Student: The target is a DUF3471 domain-containing protein from Spirosomataceae, possibly just one domain of it, and the design is a 75-residue minibinder.

Target sequence: MKALFLSALLMYTSAAVSPVSAHNTPNQASAFITADDKELQQYAGTYTFTENGTFQKLTITVEKGELYGQVDSNESYKLVKQSEPDSYKSTSTYGSVYTFTRDPNTKAVTGFRMKIMDYNLEGKKDKQ

Starting design: SKLFERIRKVLRRYFLRIREMILKRLKEIKKLDNEEEKEELIKKLINNIAMAIDIALEEIYEMLKEELRKEEEEQ

Here is the predicted structure of the unmutated complex.
Amino acid sequence: MKALFLSALLMYTSAAVSPVSAHNTPNQASAFITADDKELQQYAGTYTFTENGTFQKLTITVEKGELYGQVDSNESYKLVKQSEPDSYKSTSTYGSVYTFTRDPNTKAVTGFRMKIMDYNLEGKKDKQ
Amino acid sequence: SKLFERIRKVLRRYFLRIREMILKRLKEIKKLDNEEEKEELIKKLINNIAMAIDIALEEIYEMLKEELRKEEEEQ
């Protein structure tokens, strides 16, 4: 019975449900503890842009449940997860969007595509 | 003058990147015999230069906007 929590909610009526029948906060309760640095570590590392152009290197780091991206020696910016799989948007002024790419067999992250302004760039994860 | 020094640093950085792009691509083109392959690499070079310029101009635009906000707040 899914209603164990809903039944407990009925027991909350002692507070005159008026404040808590506010009722569309179940997502907040269910979102408790969702960040996992181990999951994000799959993206971490250094990558090399495949075309020798404006950018050479991308460095991805994980800090306290967030991804950060640094292009070359510029500033590091937080990357915000997008709805598309493996997709993150930079908080930089350019608002670059990264989509990480994977090996179809191993599922390991092997590279990225980057959209910046109207340009599409790509790179490969550096080998150890 | 502090603003102008920042703008000069941005322009120098992207100019040096563009110079390196040109030198490297020209070396690659000199190794080719096929004129169609040479033309393809020239097109790619021009596109990369255009992108570097667009990005540099966007950086400068943001610096100018921030400087104007500071002046308005100091009034």
């Amino acid at each position: 019975m899914k209603a164990l929590f809903l039944s407990a909610l009925l027991m909350y009526t002692s507070a005159a449900v008026s404040p808590v029948s506010a009722h569309n906060t179940p997502n907040q309760a269910s979102a408790f503890i969702t960040a996992d640095d181990k999951e994000l570590q799959q993206y971490a590392g250094t990558y090399t842009f495949t075309e020798n152009g404006t950018f050479q290197k991308l460095t991805i780091t994980v800090e306290k449940g967030e991804l950060y991206g640094q292009v070359d020696s510029n500033e590091s910016y937080k990357l915000v997860k997008q709805s598309e799989p493996d997709s993150y948007k930079s908080t930089s002024t350019y608002g670059s969007v990264y989509t990480f790419t994977r090996d179809p067999n191993t599922k390991a992250v092997t590279g990225f595509r980057m959209k910046i302004m109207d340009y599409n760039l790509e790179g490969k994860k550096d080998k150890q | 003058s502090k603003l102008f020094e920042r703008i000069r640093k941005v322009l120098r950085r992207y100019f040096l990147r563009i110079r390196e792009m040109i030198l490297k691509r020209l070396k690659e083109i000199k190794k080719l015999d096929n004129e169609e392959e040479k033309e393809e690499l020239i097109k790619k070079l021009i596109n990369n230069i255009a992108m570097a310029i667009d990005i540099a101009l966007e950086e400068i635009y943001e610096m100018l906007k921030e400087e104007l906000r500071k002046e308005e707040e100091e009034q």

How does the design sit?

Tutor: The structures and binding effects here are model predictions, not experimental findings. The binder uses two helices. On helix 1, R17 hydrogen-bonds to the target's N52 and G53 backbone, M21 and K24 rest against target G53 and N52 respectively, and R25 forms a salt bridge with target E51. On helix 2, N48 hydrogen-bonds to that same glutamate. M51 lies against the target's strand residues Y119 and L121, and D54 hydrogen-bonds to Y119. I55 meets the target's loop residues F55 and Y94, and E59 hydrogen-bonds to Y94.

Student: What does N47R do?

Tutor: Predicted binding is essentially unchanged. The binder settles a little differently, but neither asparagine nor arginine keeps hold of the target from this helix 2 position. The starting design remains the running best.

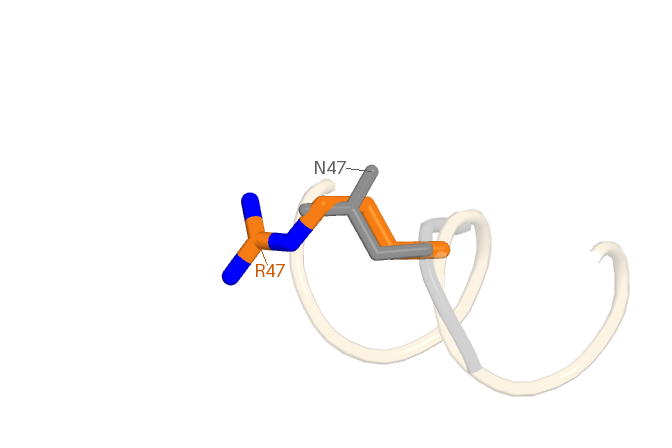
N47R, with the old side chain gray and the new one orange; target residues are blue in close-ups, but none is near enough to appear here. Throughout, dashed lines are the polar contacts of just the one model drawn; only those that persist from model to model count as bonds in the text.

Student: And M51F, on the same helix?

Tutor: Predicted binding is greatly improved. Methionine reaches the target's Y119 and L121; phenylalanine keeps those and adds T54, F55, I116 and M117. A broad, rigid ring probably fills this largely hydrophobic patch between loops and strands better than a flexible chain does. The binder also repositions: A50 meets target Y119 and forms a backbone hydrogen bond with it, I55 gains target T54, and E59 loses its hydrogen bond to Y94. This variant becomes the running best.

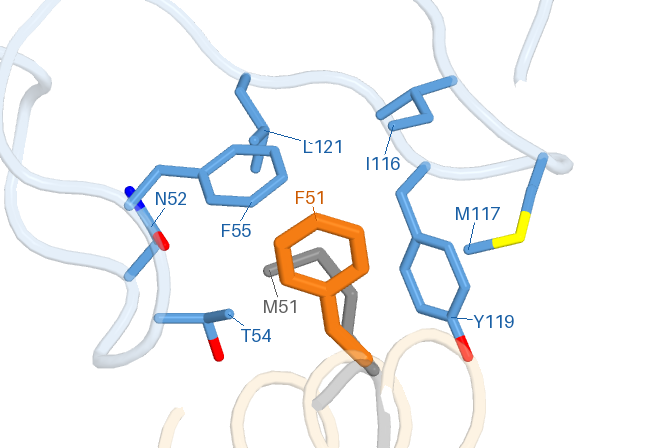
M51F with target residues N52, T54, F55, I116, M117, Y119 and L121.

Student: What happens with R17G on helix 1?

Tutor: It is a far poorer predicted binder. In the running best, R17 only grazes the target's G53 and T54, yet with glycine the model cannot place the binder reliably. Such light contact hardly explains the loss, though glycine's flexibility may destabilize the helix.

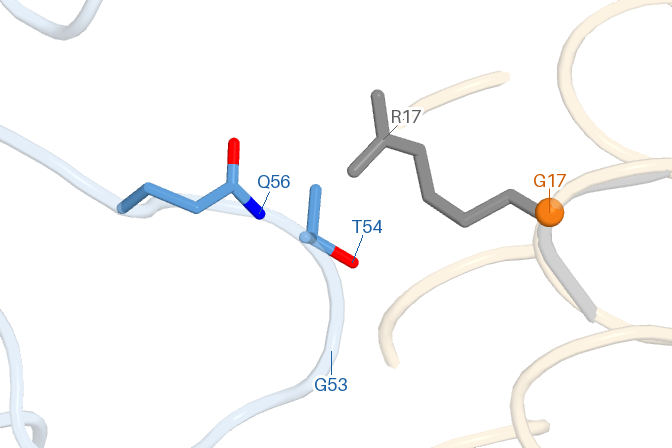
R17G laid onto the earlier pose, beside target G53, T54 and Q56.

Student: How about R17A?

Tutor: That also underperforms badly in silico, again without a dependable binding arrangement. Alanine suits helices well, so glycine's flexibility cannot account for both results. The shared loss of a long, positively charged side chain beside the target loop is a likelier cause.

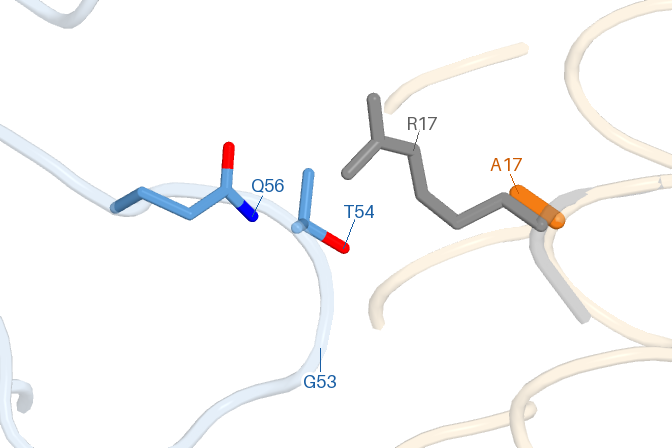
R17A laid onto the earlier pose, beside target G53, T54 and Q56.

Student: What about N47Y/E62S?

Tutor: The pair is far inferior by the score. N47 brushes the target's Y119 and E62 rests against target T93, whereas neither replacement maintains a contact. The binder moves, and I55 loses touch with target M117. Serine may be too short to reach T93, but either mutation could be responsible.

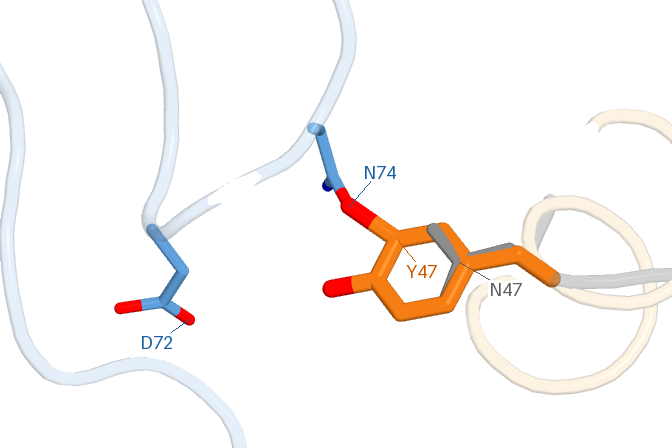
N47Y near target D72 and N74, with the old binder laid onto the new pose.

Student: How does Y14F/E58R fare?

Tutor: It is much less likely to bind, by the model. Y14 on helix 1 lightly touches the target's T54, and E58 on helix 2 lies against target Y94. The variant has no trustworthy placement, so there are no new contacts to read. It removes a hydroxyl and reverses a charge at once, and the effects cannot be separated.

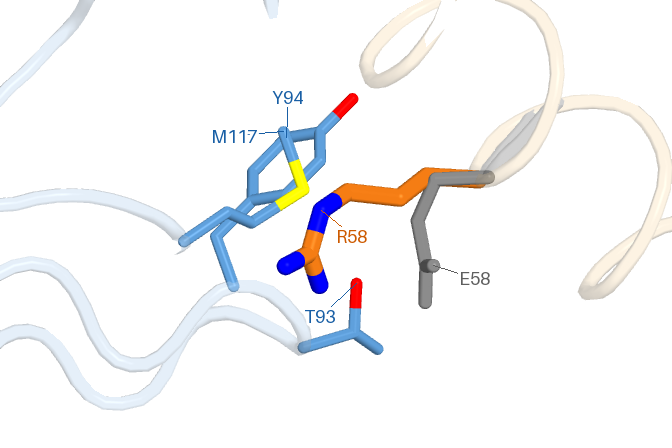
E58R laid onto the earlier pose, beside target T93, Y94 and M117.

Student: And N48S/D54F?

Tutor: Predicted binding is sharply reduced, and the model finds no convincing way to dock it. In the running best, N48 sits against the target's N52, while D54 lies along target M117 and Y119 and hydrogen-bonds to the latter. Phenylalanine cannot make that side-chain bond, and serine has less reach than asparagine. Either could matter.

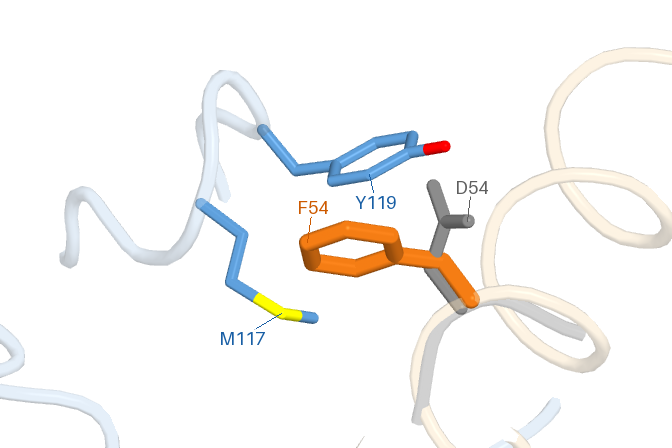
D54F laid onto the earlier pose, beside target M117 and Y119.

Student: What does K2N/R17K give?

Tutor: It is about level by the score, so the running best stands. Binder position 2 has no lasting contact with either side chain. K17 skims the target's G53 and T54 much as arginine does, and also Q56. Set beside glycine and alanine, this suggests that length, positive charge or both matter at position 17.

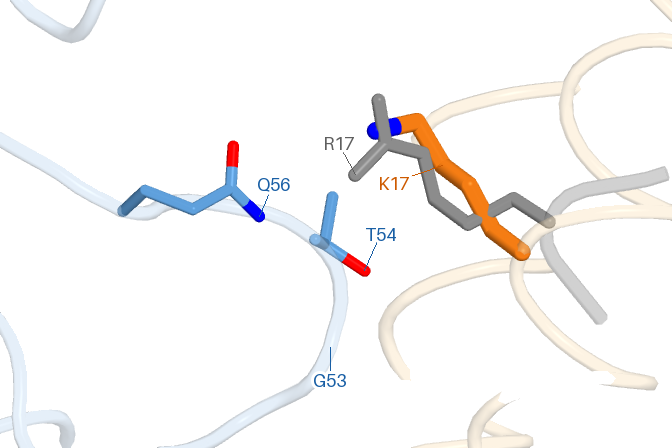
R17K with target G53, T54 and Q56.

Student: What about Y14H?

Tutor: It is a much poorer predicted binder. Tyrosine's faint contact with the target's T54 disappears with the smaller, more polar histidine. This mutation comes alone, so position 14 itself is sensitive, although the contacts do not explain so large an effect.

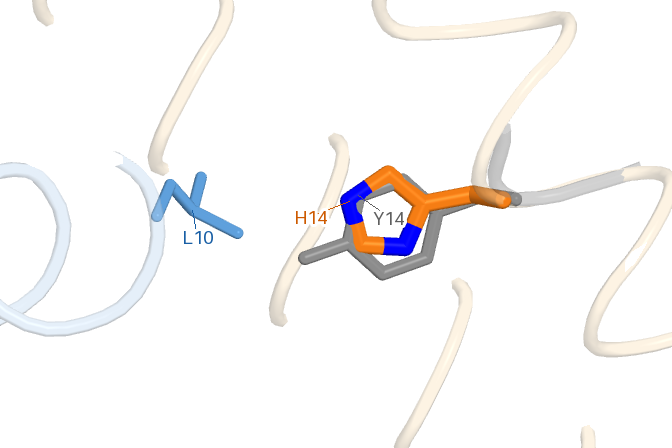
Y14H near target L10, with the old binder laid onto the new pose.

Student: How does K24N/I55M compare?

Tutor: It underperforms the running best in silico. K24 has a salt bridge to the target's E51, which the short, neutral asparagine gives up. I55 touches target T54, F55, Y94 and M117, while methionine keeps only Y94 and M117. The lost charge pairing or the altered fit could each contribute.

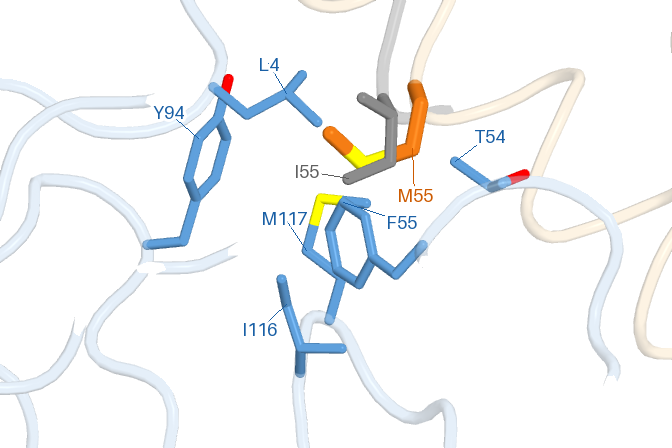
I55M with target L4, T54, F55, Y94, I116 and M117.

Student: And K24E/A52M?

Tutor: That variant is far less likely to bind, by the model, and its position on the target is uncertain. Glutamate at 24 would put a negative charge near the target's E51 in place of the salt bridge. A52 just reaches target T54, and methionine might crowd that loop. Both explanations are plausible, but neither is isolated.

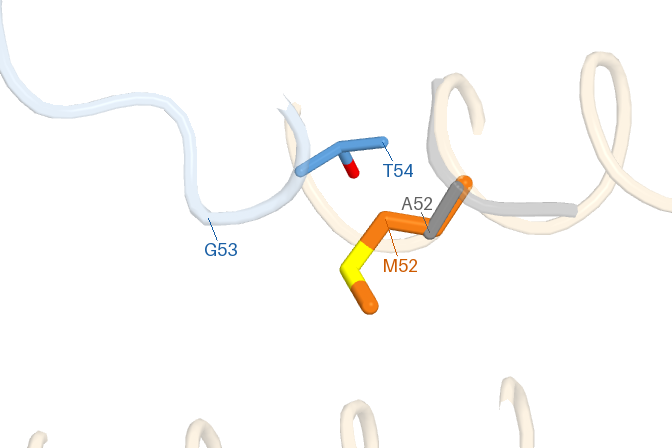
A52M laid onto the earlier pose, beside target G53 and T54.

Student: What happens with D54L/E62I?

Tutor: Predicted binding is greatly reduced, with no reliable docked structure. Leucine cannot reproduce D54's hydrogen bond to the target's Y119, and isoleucine replaces the glutamate resting on target T93. Both variants with a hydrophobic residue at 54 fare badly, which hints that the polar bond matters, though each carries another mutation.

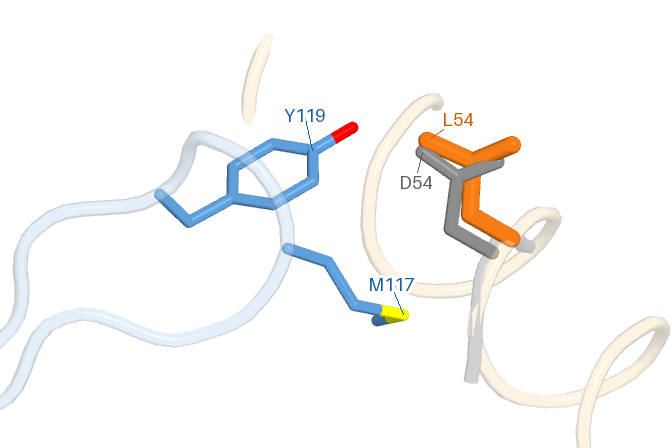
D54L laid onto the earlier pose, beside target M117 and Y119.

Student: What about I55V/E58H?

Tutor: It outperforms the running best in silico and takes its place. The smaller valine keeps only the target's T54, letting go of F55, Y94 and M117. Meanwhile H58 lies against target T93, Y94 and M117 and hydrogen-bonds to T93, where glutamate met only Y94. Histidine offers both a flat ring and polar atoms, and valine may leave room for it, but the credit belongs to the pair. The gain comes despite K24 losing its salt bridge to target E51.

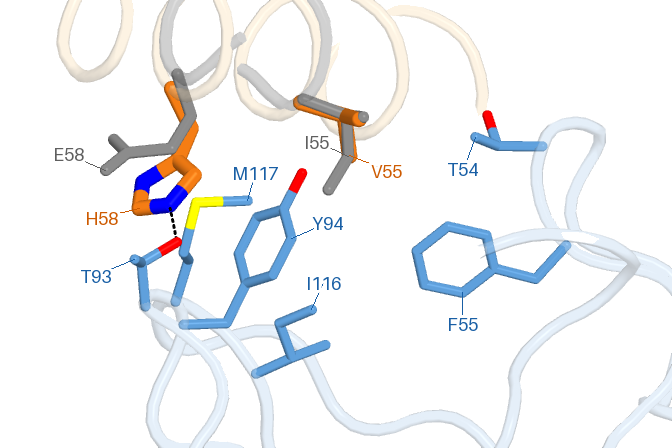
I55V/E58H with target T54, F55, T93, Y94, I116 and M117.

Student: On that background, what does R17K/A50S do?

Tutor: Predicted binding is about the same, so neither mutation is kept. K17 brushes the target's G53, T54 and Q56, where arginine brushes only T54. S50 retains alanine's contact and backbone hydrogen bond with target Y119 and adds a side-chain bond. As the binder readjusts, K24 regains the salt bridge to target E51 and R25 loses it. The extra hydrogen bond brings no evident net gain.

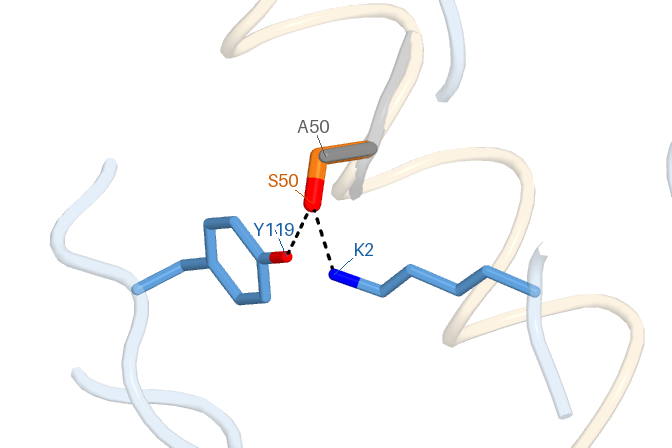
A50S with target K2 and Y119, the old binder laid onto the new pose.

Student: And E59D?

Tutor: It is inferior by the score. Glutamate only skims the target's Y94, while the shorter aspartate hydrogen-bonds to it. R17 also gains a hydrogen bond to the target's T54 backbone, M21 meets T54, and V55 reaches Y94. These gains do not explain the decline. Aspartate's weaker preference for helices is one possibility.

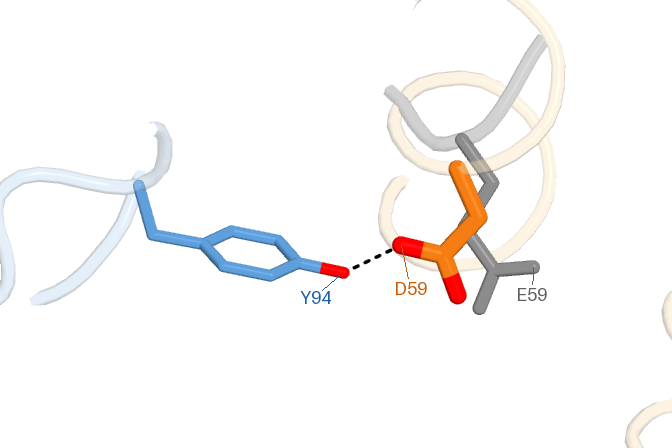
E59D with target Y94.

Student: What does N47R do in the current running best?

Tutor: It is neither a better nor a poorer predicted binder. Asparagine and arginine both just graze the target's Y119, so the added length and charge seem to find no useful partner. The mutation is not carried forward.

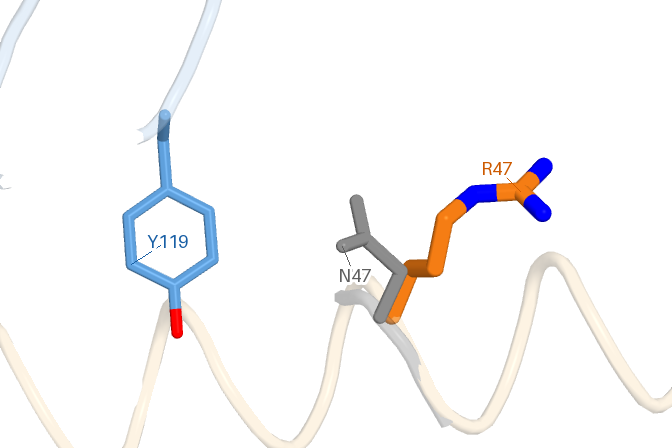
N47R with target Y119.

Student: Which design is best overall?

Tutor: The one carrying M51F/I55V/E58H. It is a far better predicted binder than the starting design, and the model is confident in its interface.

Final design: SKLFERIRKVLRRYFLRIREMILKRLKEIKKLDNEEEKEELIKKLINNIAFAIDVALHEIYEMLKEELRKEEEEQ

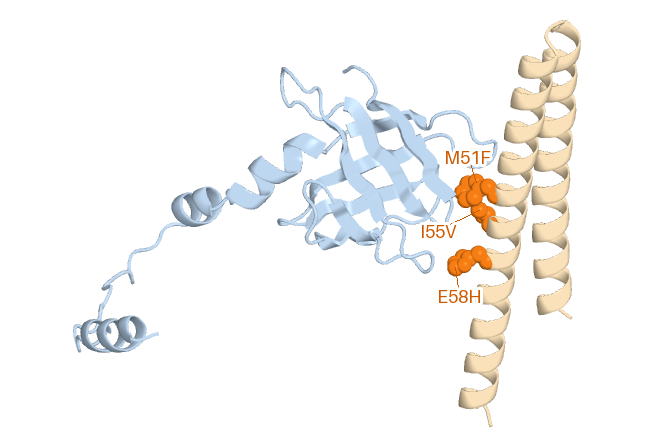
The final complex, with the target pale blue, the binder pale orange and the side chains that differ from the start as orange spheres.

Student: So what does this target want from a binder?

Tutor: Above all, the predictions favor an aromatic ring at binder position 51, seated among the target's T54, F55, I116, M117, Y119 and L121. Around it, they favor a small residue at 50 whose backbone bonds to target Y119, and aspartate at 54 bonding to the same tyrosine. Valine at 55 with histidine at 58 suits the target's T54, T93, Y94 and M117, with E62 also resting on T93. Along the target's E51 to G53 loop, the design keeps R25 for a salt bridge, N48 for a hydrogen bond and M21 for close contact.

The predictions also favor keeping tyrosine at 14 and arginine or lysine at 17, light as their contacts are. They argue against glycine or alanine at 17, histidine at 14 and aspartate at 59. More tentatively, since the evidence comes from paired mutations, they discourage hydrophobic residues at 54, a negative charge at 24, bulk at 52, arginine at 58 and replacing E62.